Fitting an antibody to a DUF5615 protein

A surface that mixes acidic, basic and oily side chains poses an awkward chemical problem: a binder must cover the greasy patches without burying a charge that has no partner. Here that surface belongs to a bacterial DUF5615 domain-containing protein, and the binder is an antibody Fv with chains VH and VL.

Target sequence: MKFLLDANVRHSVGTFLESEGYDVRFLAGTAEHGLSDSDALALATRESRILITNDKDFGQLIFRQKLPHKGVILFRLSEESRASYLGRLKSIVEMYNDRLVDHFVVVTDEHVRFR

Starting design: VH: QVQLQESGPGLVKPSETLSLTCTVSGGSISNEFQSWGWIRQPPGKGLEWIGSIFYNGSTNYNPSLKSRVTISVDTSKNQFSLKMNSMTAADTAVYYCARATLSVPDSSSEDASFPPDYWGQGTLVTVSS VL: QSALTQPPSVSGAPGQRVAISCTGSSADIEGDLFAHWYQQLPRTAPKLLIYGNSQRPSGVPDRFSGSQSGTSASLVITGLQPEDEADYFCQSLDIDQNAKVFGTGTKVTVL

Computed backbone of the complex, before any changes:
């Protein structure tokens, strides 16, 4: 699996995925840092990457505007701590694996929604 | 076979702190697919989720209780605990500890969550002067 | 506070079918309700009966079934037996509050 990390996502999410052997592209600190949500989604789709984000507005792009995607993981955790993000990320990648591809996945502390 | 047992005082004075411990046997508390939680039930009433703790130490609390609740884990004793400050008569309840296991959906589009799948026997805590 | 509404009680004779509804009351409940169900026998802890709307844990008889439509979920007991006399609770999630929420509970009486 390949991933694209939205600029608002904690960097350690991406470095964890790299440590597991995945190809990760980071938007933060690059020329693409200022991309609109639709442009970030298009970039992830063009490169066959699962987009990881904290921005729920991607739901509008996918379900109302019908924009194509290769997967989105939306984090909505109660605490934006390193421990919360990494613990949940580890669990869902190990449990669901390639089920994450081509799905809009909403991750909260108590729930994982696949759309 | 996983078993959970609550322990702690059955009587707490108003304004004091409740401290409960859940001892887990027949399985490790350190499992990445599980969470551990506290749920209470006032006598003759329904169930109220208090909070959850995950294997990595992260916590999630009922927003109505968050200001006075702390859940912690002691992996060396295979235990987790509840502290609840500023107890009142409204906090009189049976307190349950529970395990929840991350579910595997039937289909790729089904939701998953942490349903409490194993519960302790419960312990009655009375708040009285 | 989000709440899940259940009828206070239902009753049936042995062998009959009973159904228990669970309805979301929060304006912020999005999409389909996602529910788990628990059976609580007198003076005992709750037991997980149905999870993920319709999935049965090992050891739960197939006369217990769950379903969901919109903002409502249903637990159905067919072939009602005397040992089914208990309280039944649904449980769902408040996504905005990131919280587990239990229903008001339903007492099943076997006549």
């Amino acid at each position: 699996m390949k991933f694209l990390l939205d600029a608002n996502v904690r960097h350690s999410v991406g470095t964890f995925l790299e440590s597991e052997g995945y190809d990760v592209r980071f938007l933060a600190g690059t020329a693409e840092h200022g991309l609109s949500d639709s442009d970030a989604l298009a970039l992830a789709t063009r490169e066959s990457r699962i987009l990881i984000t904290n921005d729920k507005d991607f739901g509008q792009l996918i379900f109302r505007q019908k924009l194509p995607h290769k997967g989105v993981i939306l984090f909505r955790l109660s605490e934006e701590s390193r421990a919360s993000y990494l613990g949940r990320l580890k669990s869902i990648v190990e449990m669901y694996n390639d089920r994450l591809v081509d799905h809009f996945v909403v991750v909260t502390d108590e729930h994982v929604r696949f759309r | 076979q996983v078993q959970l047992q609550e322990s702690g005082p059955g009587l707490v004075k108003p304004s004091e702190t409740l401290s409960l411990t859940c001892t887990v046997s027949g399985g490790s508390i350190s499992n990445e697919f599980q969470s551990w939680g506290w749920i209470r039930q006032p006598p003759g009433k329904g169930l109220e989720w208090i909070g959850s703790i995950f294997y990595n130490g992260s916590t999630n609390y009922n927003p109505s209780l968050k200001s006075r609740v702390t859940i912690s884990v002691d992996t060396s004793k295979n235990q987790f605990s509840l502290k609840m400050n500023s107890m009142t008569a409204a906090d009189t309840a049976v307190y349950y500890c529970a395990r929840a296991t991350l579910s595997v959906p039937d289909s790729s589009s089904e939701d998953a969550s942490f349903p409490p799948d194993y519960w302790g026997q419960g312990t009655l805590v009375t708040v009285s002067s | 506070q989000s709440a899940l509404t259940q009828p206070p009680s239902v009753s049936g004779a042995p062998g009959q079918r009973v159904a228990i509804s669970c309805t979301g009351s929060s304006a912020d409940i999005e999409g389909d309700l996602f529910a788990h169900w628990y059976q609580q026998l007198p003076r005992t802890a709750p037991k997980l009966l149905i999870y993920g709307n319709s999935q049965r844990p090992s050891g739960v008889p197939d006369r217990f079934s769950g379903s969901q439509s919109g903002t409502s979920a249903s637990l159905v007991i067919t072939g009602l037996q005397p040992e089914d006399e208990a309280d039944y609770f649904c449980q769902s999630l408040d996504i905005d509050q990131n919280a587990k929420v239990f229903g008001t509970g339903t007492k099943v009486t076997v006549l």

All structures are computed, and each outcome comes from comparing the scores of modelled interfaces, not from measurement. Numbering is sequential along each chain. Every mutant is built on, and compared with, the best design so far, called the incumbent.

1. What does VH p.Leu102Phe do to a CDR-H3 leucine that rests against target Met95 and Tyr96? Prediction: binding is essentially unchanged, and the starting design stays. Phenylalanine keeps Met95 and trades Tyr96 for target Val112, perhaps an even exchange of hydrophobic contacts.

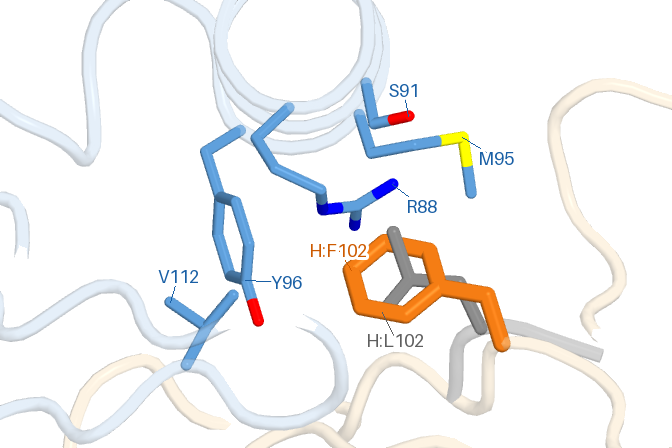
VH p.Leu102Phe, with the old side chain gray, the new one orange, and target residues including Met95, Tyr96 and Val112 blue. Dashes in these pictures mark polar contacts in a single prediction; the description keeps to bonds found in a majority of the models.

2. VH Ser113 lies against target His111, while VH Phe114 contacts target Arg88 and Glu110, bonding backbone to backbone with the latter. What follows from VH p.Ser113Trp with p.Phe114Asn? Prediction: the effect is strongly negative, and both swaps are dropped. No reliable pose emerges, so crowding by tryptophan and lost aromatic packing are only possibilities.

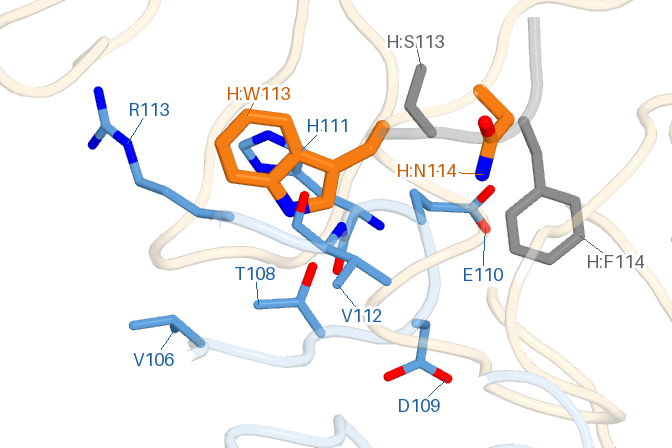
VH p.Ser113Trp and p.Phe114Asn, overlaid on the incumbent's pose near target Glu110 and His111.

3. VL Glu30 forms a salt bridge with target Arg76, and VL Ile95 grazes target Arg76, Thr108, His111 and Arg113. How do VL p.Glu30Asp and p.Ile95Thr fare? Prediction: the mutant is far inferior by the score, and its placement is uncertain. A shorter acid might miss the arginine, or threonine might offer too little nonpolar surface.

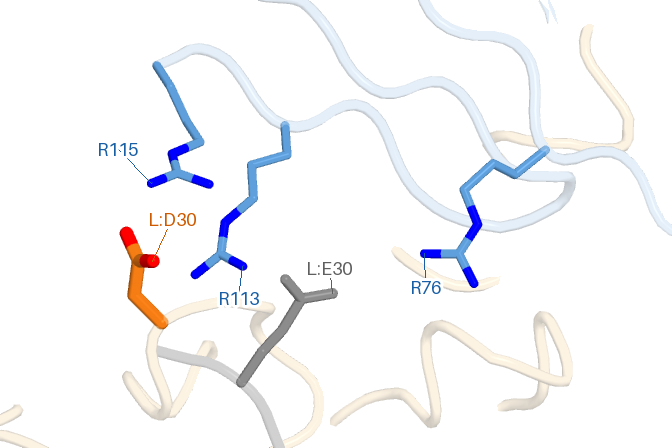
VL p.Glu30Asp, overlaid on the incumbent's pose near target Arg76, Arg113 and Arg115.

4. What about VH p.Ser107Tyr with p.Ser108Leu, where the first CDR-H3 serine has no lasting contact and the second only brushes target Arg99? Prediction: modelled binding is much weaker, with no dependable pose. The old contacts do not explain this, though small polar residues may support the loop's shape.

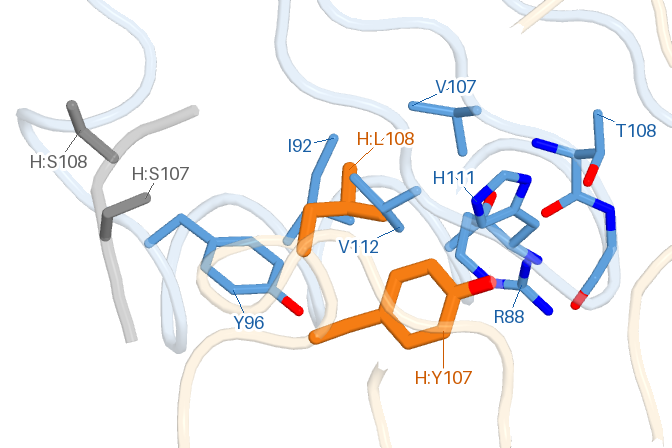
VH p.Ser107Tyr and p.Ser108Leu, overlaid on the incumbent's pose with target Arg88, Tyr96 and Val112.

5. VH Glu110 skims target Phe114, and VH Ser113 meets target His111. What comes of VH p.Glu110Val with p.Ser113Gln? Prediction: a large negative effect leaves the incumbent in place. The complex cannot be placed reliably. Both mutants that enlarge Ser113 fare badly, suggesting limited room, although neither isolates that swap.

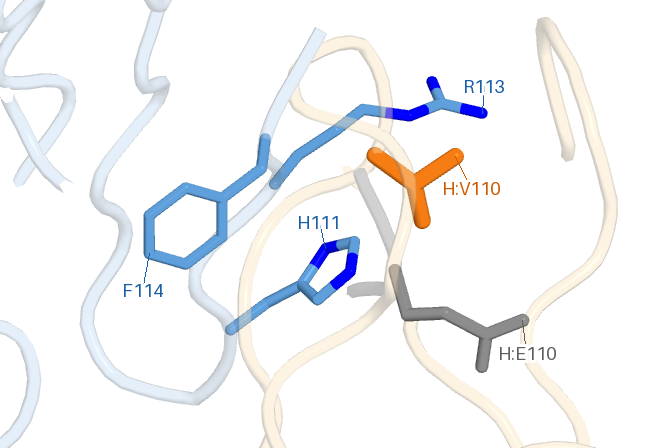
VH p.Glu110Val, overlaid on the incumbent's pose near target His111, Arg113 and Phe114.

6. In CDR-H1, VH Glu32 pairs with target Lys90 and makes a backbone hydrogen bond to Ser91, but sits near the like-charged Glu94. VH Phe33 covers target Ser91, Glu94 and Met95. What do VH p.Glu32Asn and p.Phe33Asn bring? Prediction: the effect is positive, and this mutant becomes the incumbent. Asn32 grazes target Gly87, Asn33 hydrogen-bonds to Ser91, and VH Thr59 gains backbone bonds to target Ser78 and Glu79. Relief of charge repulsion may contribute, but the swaps cannot be credited separately.

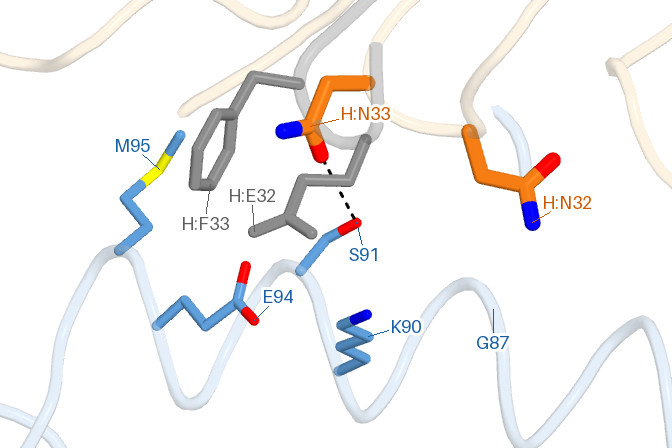
VH p.Glu32Asn and p.Phe33Asn beside target Gly87, Lys90, Ser91 and Glu94.

7. VL Leu93, in CDR-L3, touches target Glu110 and His111. How does VL p.Leu93Phe compare? Prediction: computed binding is stronger, and the swap carries forward. The ring keeps both contacts and reaches target Thr108, probably filling the space more completely.

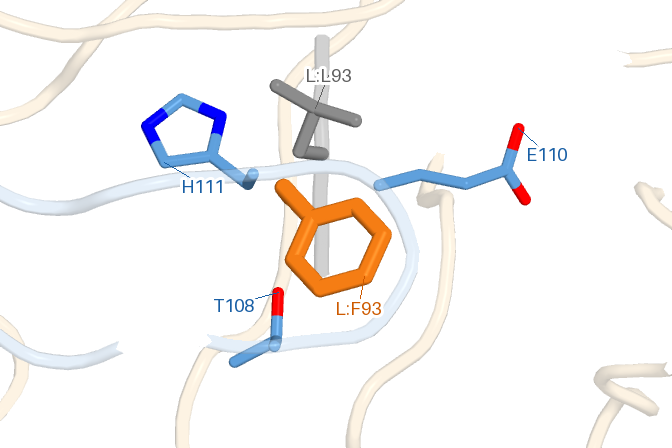
VL p.Leu93Phe beside target Thr108, Glu110 and His111.

8. In CDR-H2, VH Asn56 now lacks a steady partner, while VH Thr59 hydrogen-bonds to target Ser78 and Glu79. What happens with VH p.Asn56Asp and p.Thr59Ala? Prediction: superior by the score, this mutant takes over as incumbent. Asp56 brushes target Ser84, the Ala59 backbone bonds to target Ser78 and Ser81, and VH Lys66 gains a salt bridge with target Glu80. Together, the swaps may let this region settle against the target loop.

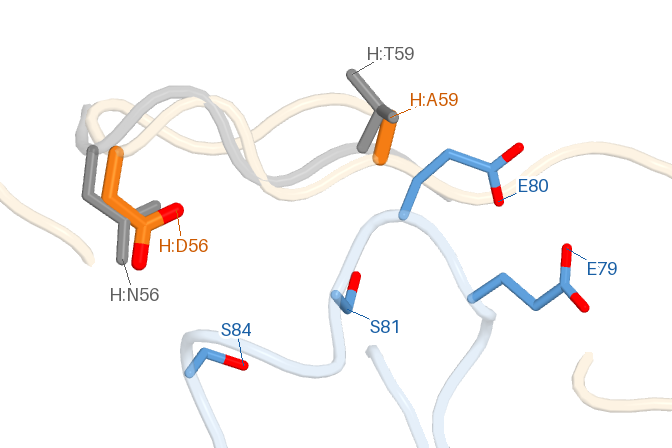
VH p.Asn56Asp and p.Thr59Ala with target Glu79, Glu80, Ser81 and Ser84.

9. VH Pro105 sits on target Met95 and Tyr96, and VL Ile29 on target Leu74 and Phe104. What results from VH p.Pro105Trp with VL p.Ile29Val? Prediction: expected binding is far weaker, so neither stays. Trp105 meets target His111 instead, and Val29 has no stable contact. Losing packing at both hydrophobic patches is a plausible cause.

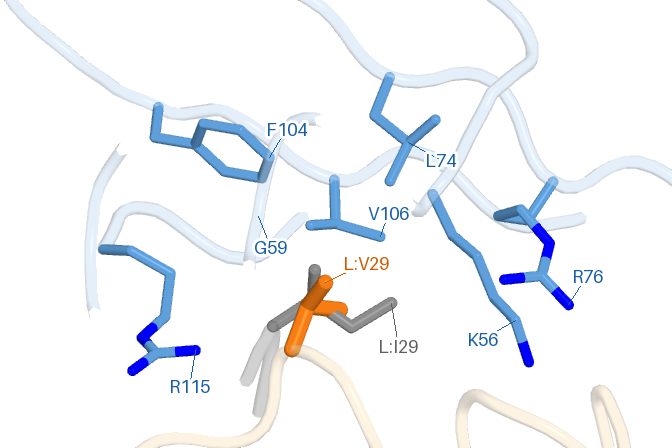
VL p.Ile29Val with target Leu74, Phe104 and Val106.

10. VH Ser58 touches target Ser81, while VL Asn98 hydrogen-bonds to target Asp109 and the Arg76 backbone. How do VH p.Ser58Asn and VL p.Asn98Tyr perform? Prediction: the effect is sharply negative. Asn58 bonds to the Ser81 backbone and Tyr98 adds target Leu77, Ser78 and Thr108, but VH Ser35, Ser52 and Phe54 lose contacts with target Glu110. The local gains may come by displacing neighbours.

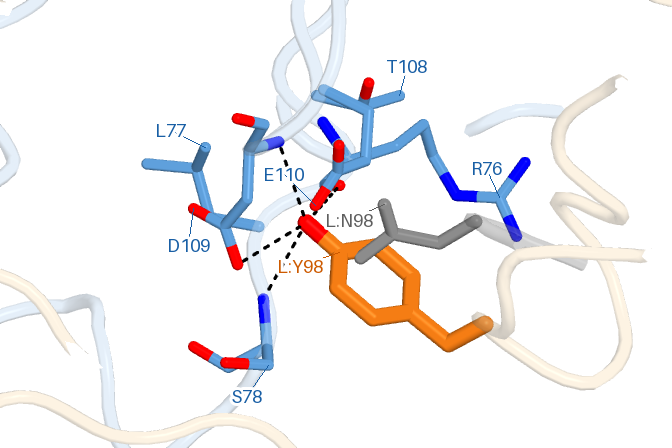
VL p.Asn98Tyr among target Arg76, Leu77, Ser78 and Asp109.

11. VH Asp111 forms a salt bridge with target Arg113, touches Val112, and hydrogen-bonds to His111 and the Phe114 backbone. What does VH p.Asp111Glu change? Prediction: this mutant is markedly inferior by the score. Glutamate keeps the salt bridge but loses those hydrogen bonds, so side-chain length appears to matter even when charge is preserved.

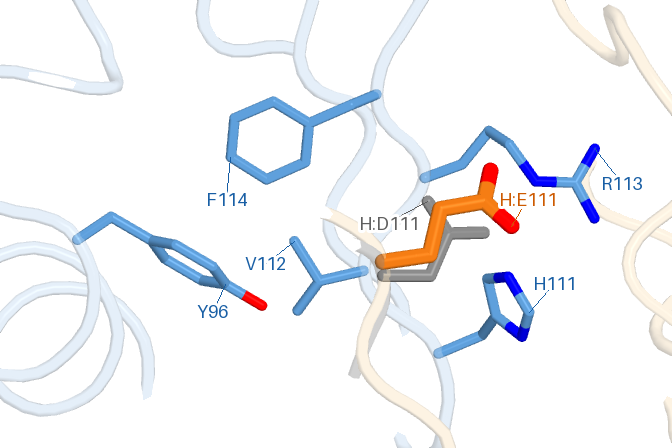
VH p.Asp111Glu beside target His111, Val112, Arg113 and Phe114.

12. VL Phe93 lies against target Thr108, Glu110 and His111. Where does VL p.Phe93His lead? Prediction: the effect is neutral, and phenylalanine stays. Histidine keeps the packing and adds a hydrogen bond to Thr108. With both rings comparable and leucine behind, a flat shape seems to be what counts.

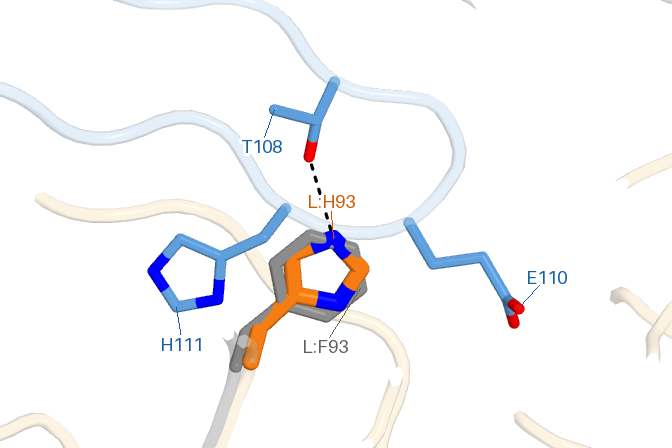
VL p.Phe93His beside target Thr108, Glu110 and His111.

13. VH Pro105 contacts target Met95 and Tyr96, and VH Phe114 holds target Glu110 through packing and a backbone bond. What of VH p.Pro105Ile with p.Phe114Thr? Prediction: modelled binding is much weaker, and no trustworthy pose is found. Losing proline's rigidity, the aromatic ring, or both may unsettle CDR-H3.

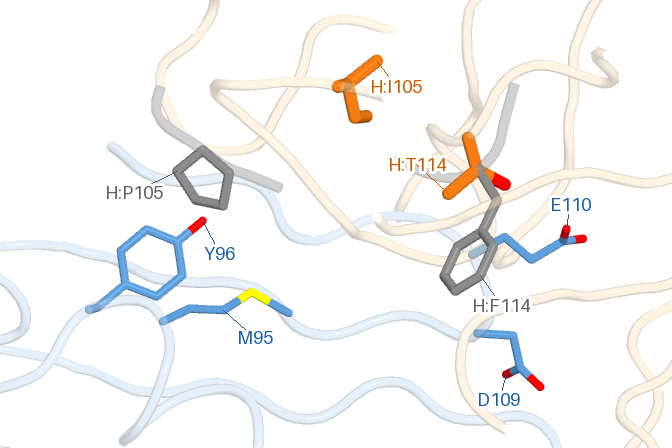
VH p.Pro105Ile and p.Phe114Thr, overlaid on the incumbent's pose near target Met95, Tyr96 and Glu110.

14. VH Glu110 leans on target Phe114 and bonds through its backbone to target Tyr96, while VL Phe34 meets target His111. What do VH p.Glu110Leu and VL p.Phe34Tyr do? Prediction: the mutant is about level with the incumbent, which remains. Those contacts persist, and Leu110 adds target Arg99, suggesting that the acid is dispensable here.

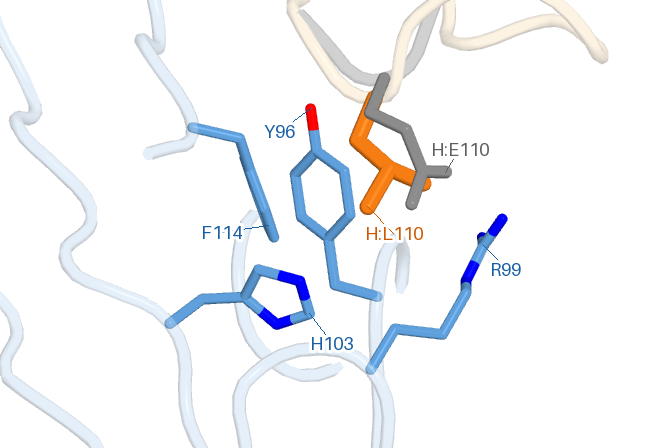
VH p.Glu110Leu with target Tyr96, Arg99 and Phe114.

15. VL Asp96 forms salt bridges with target Lys56 and Arg76, plus a backbone bond to the latter. What happens when VL p.Asp96Pro joins VH p.Glu110Asn, at the position touching target Tyr96 and Phe114? Prediction: the effect is negative, and neither is kept. Asn110 bonds to target Arg99 and the Phe114 backbone, while Pro96 scarcely reaches Arg76. Proline lacks both the charge and a backbone NH, which may explain the decline, though VH Pro105 also loses its packing.

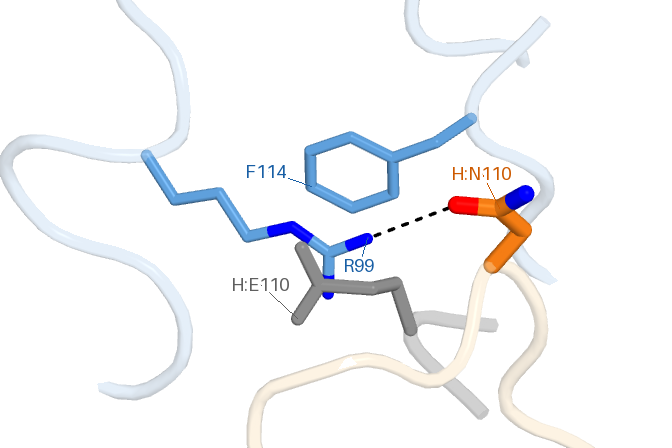
VH p.Glu110Asn with target Arg99 and Phe114.

16. VH Ser58 rests on target Ser81, and VH Phe114 on target Glu110. How does VH p.Ser58Asn fare with p.Phe114Leu? Prediction: computed binding is weaker. Leucine preserves the packing and backbone bond, but Asn58 only skims target Ser78, Ser84 and Asp109, and the VH Lys66 salt bridge disappears. A disturbed CDR-H2 may therefore matter as much as the missing ring.

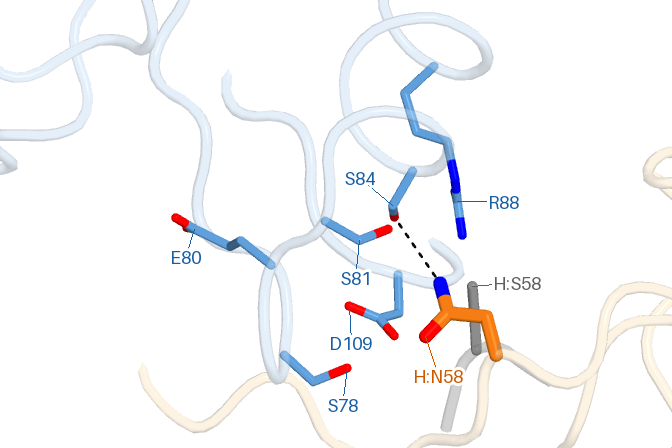
VH p.Ser58Asn with target Ser78, Glu80, Ser81 and Ser84.

The best design overall is mutant 8, far superior to the start by the score and confidently modelled. It carries VH p.Glu32Asn, p.Phe33Asn, p.Asn56Asp and p.Thr59Ala, together with VL p.Leu93Phe.

Final design: VH: QVQLQESGPGLVKPSETLSLTCTVSGGSISNNNQSWGWIRQPPGKGLEWIGSIFYDGSANYNPSLKSRVTISVDTSKNQFSLKMNSMTAADTAVYYCARATLSVPDSSSEDASFPPDYWGQGTLVTVSS VL: QSALTQPPSVSGAPGQRVAISCTGSSADIEGDLFAHWYQQLPRTAPKLLIYGNSQRPSGVPDRFSGSQSGTSASLVITGLQPEDEADYFCQSFDIDQNAKVFGTGTKVTVL

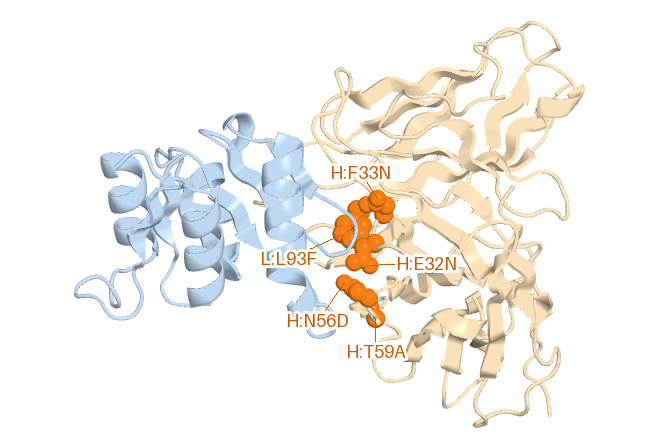
The final complex, with the target pale blue, the binder pale orange, and side chains that differ from the start as orange spheres.

The predictions favor a binder that grips target residues Thr108 to Phe114. VH Ala112 and Phe114 supply backbone hydrogen bonds, VH position 111 prefers the short acid aspartate, and VL position 93 prefers an aromatic ring. Around this core, the models favor hydrophobic packing from VH Pro105 and VL Ile29, and an acid at VL position 96 facing target Lys56 and Arg76. They also favor neutral polar residues at VH 32 and 33, and aspartate with alanine at VH 56 and 59, although all these outer preferences rest on paired swaps.

The predictions argue against lengthening VH Asp111 and, less directly, against replacing VH Phe114 or adding bulk at VL Asn98 or VH Ser58, Ser107, Ser108 and Ser113. Extra contacts at one position seem to be worth little if they cost the hydrogen bonds nearby.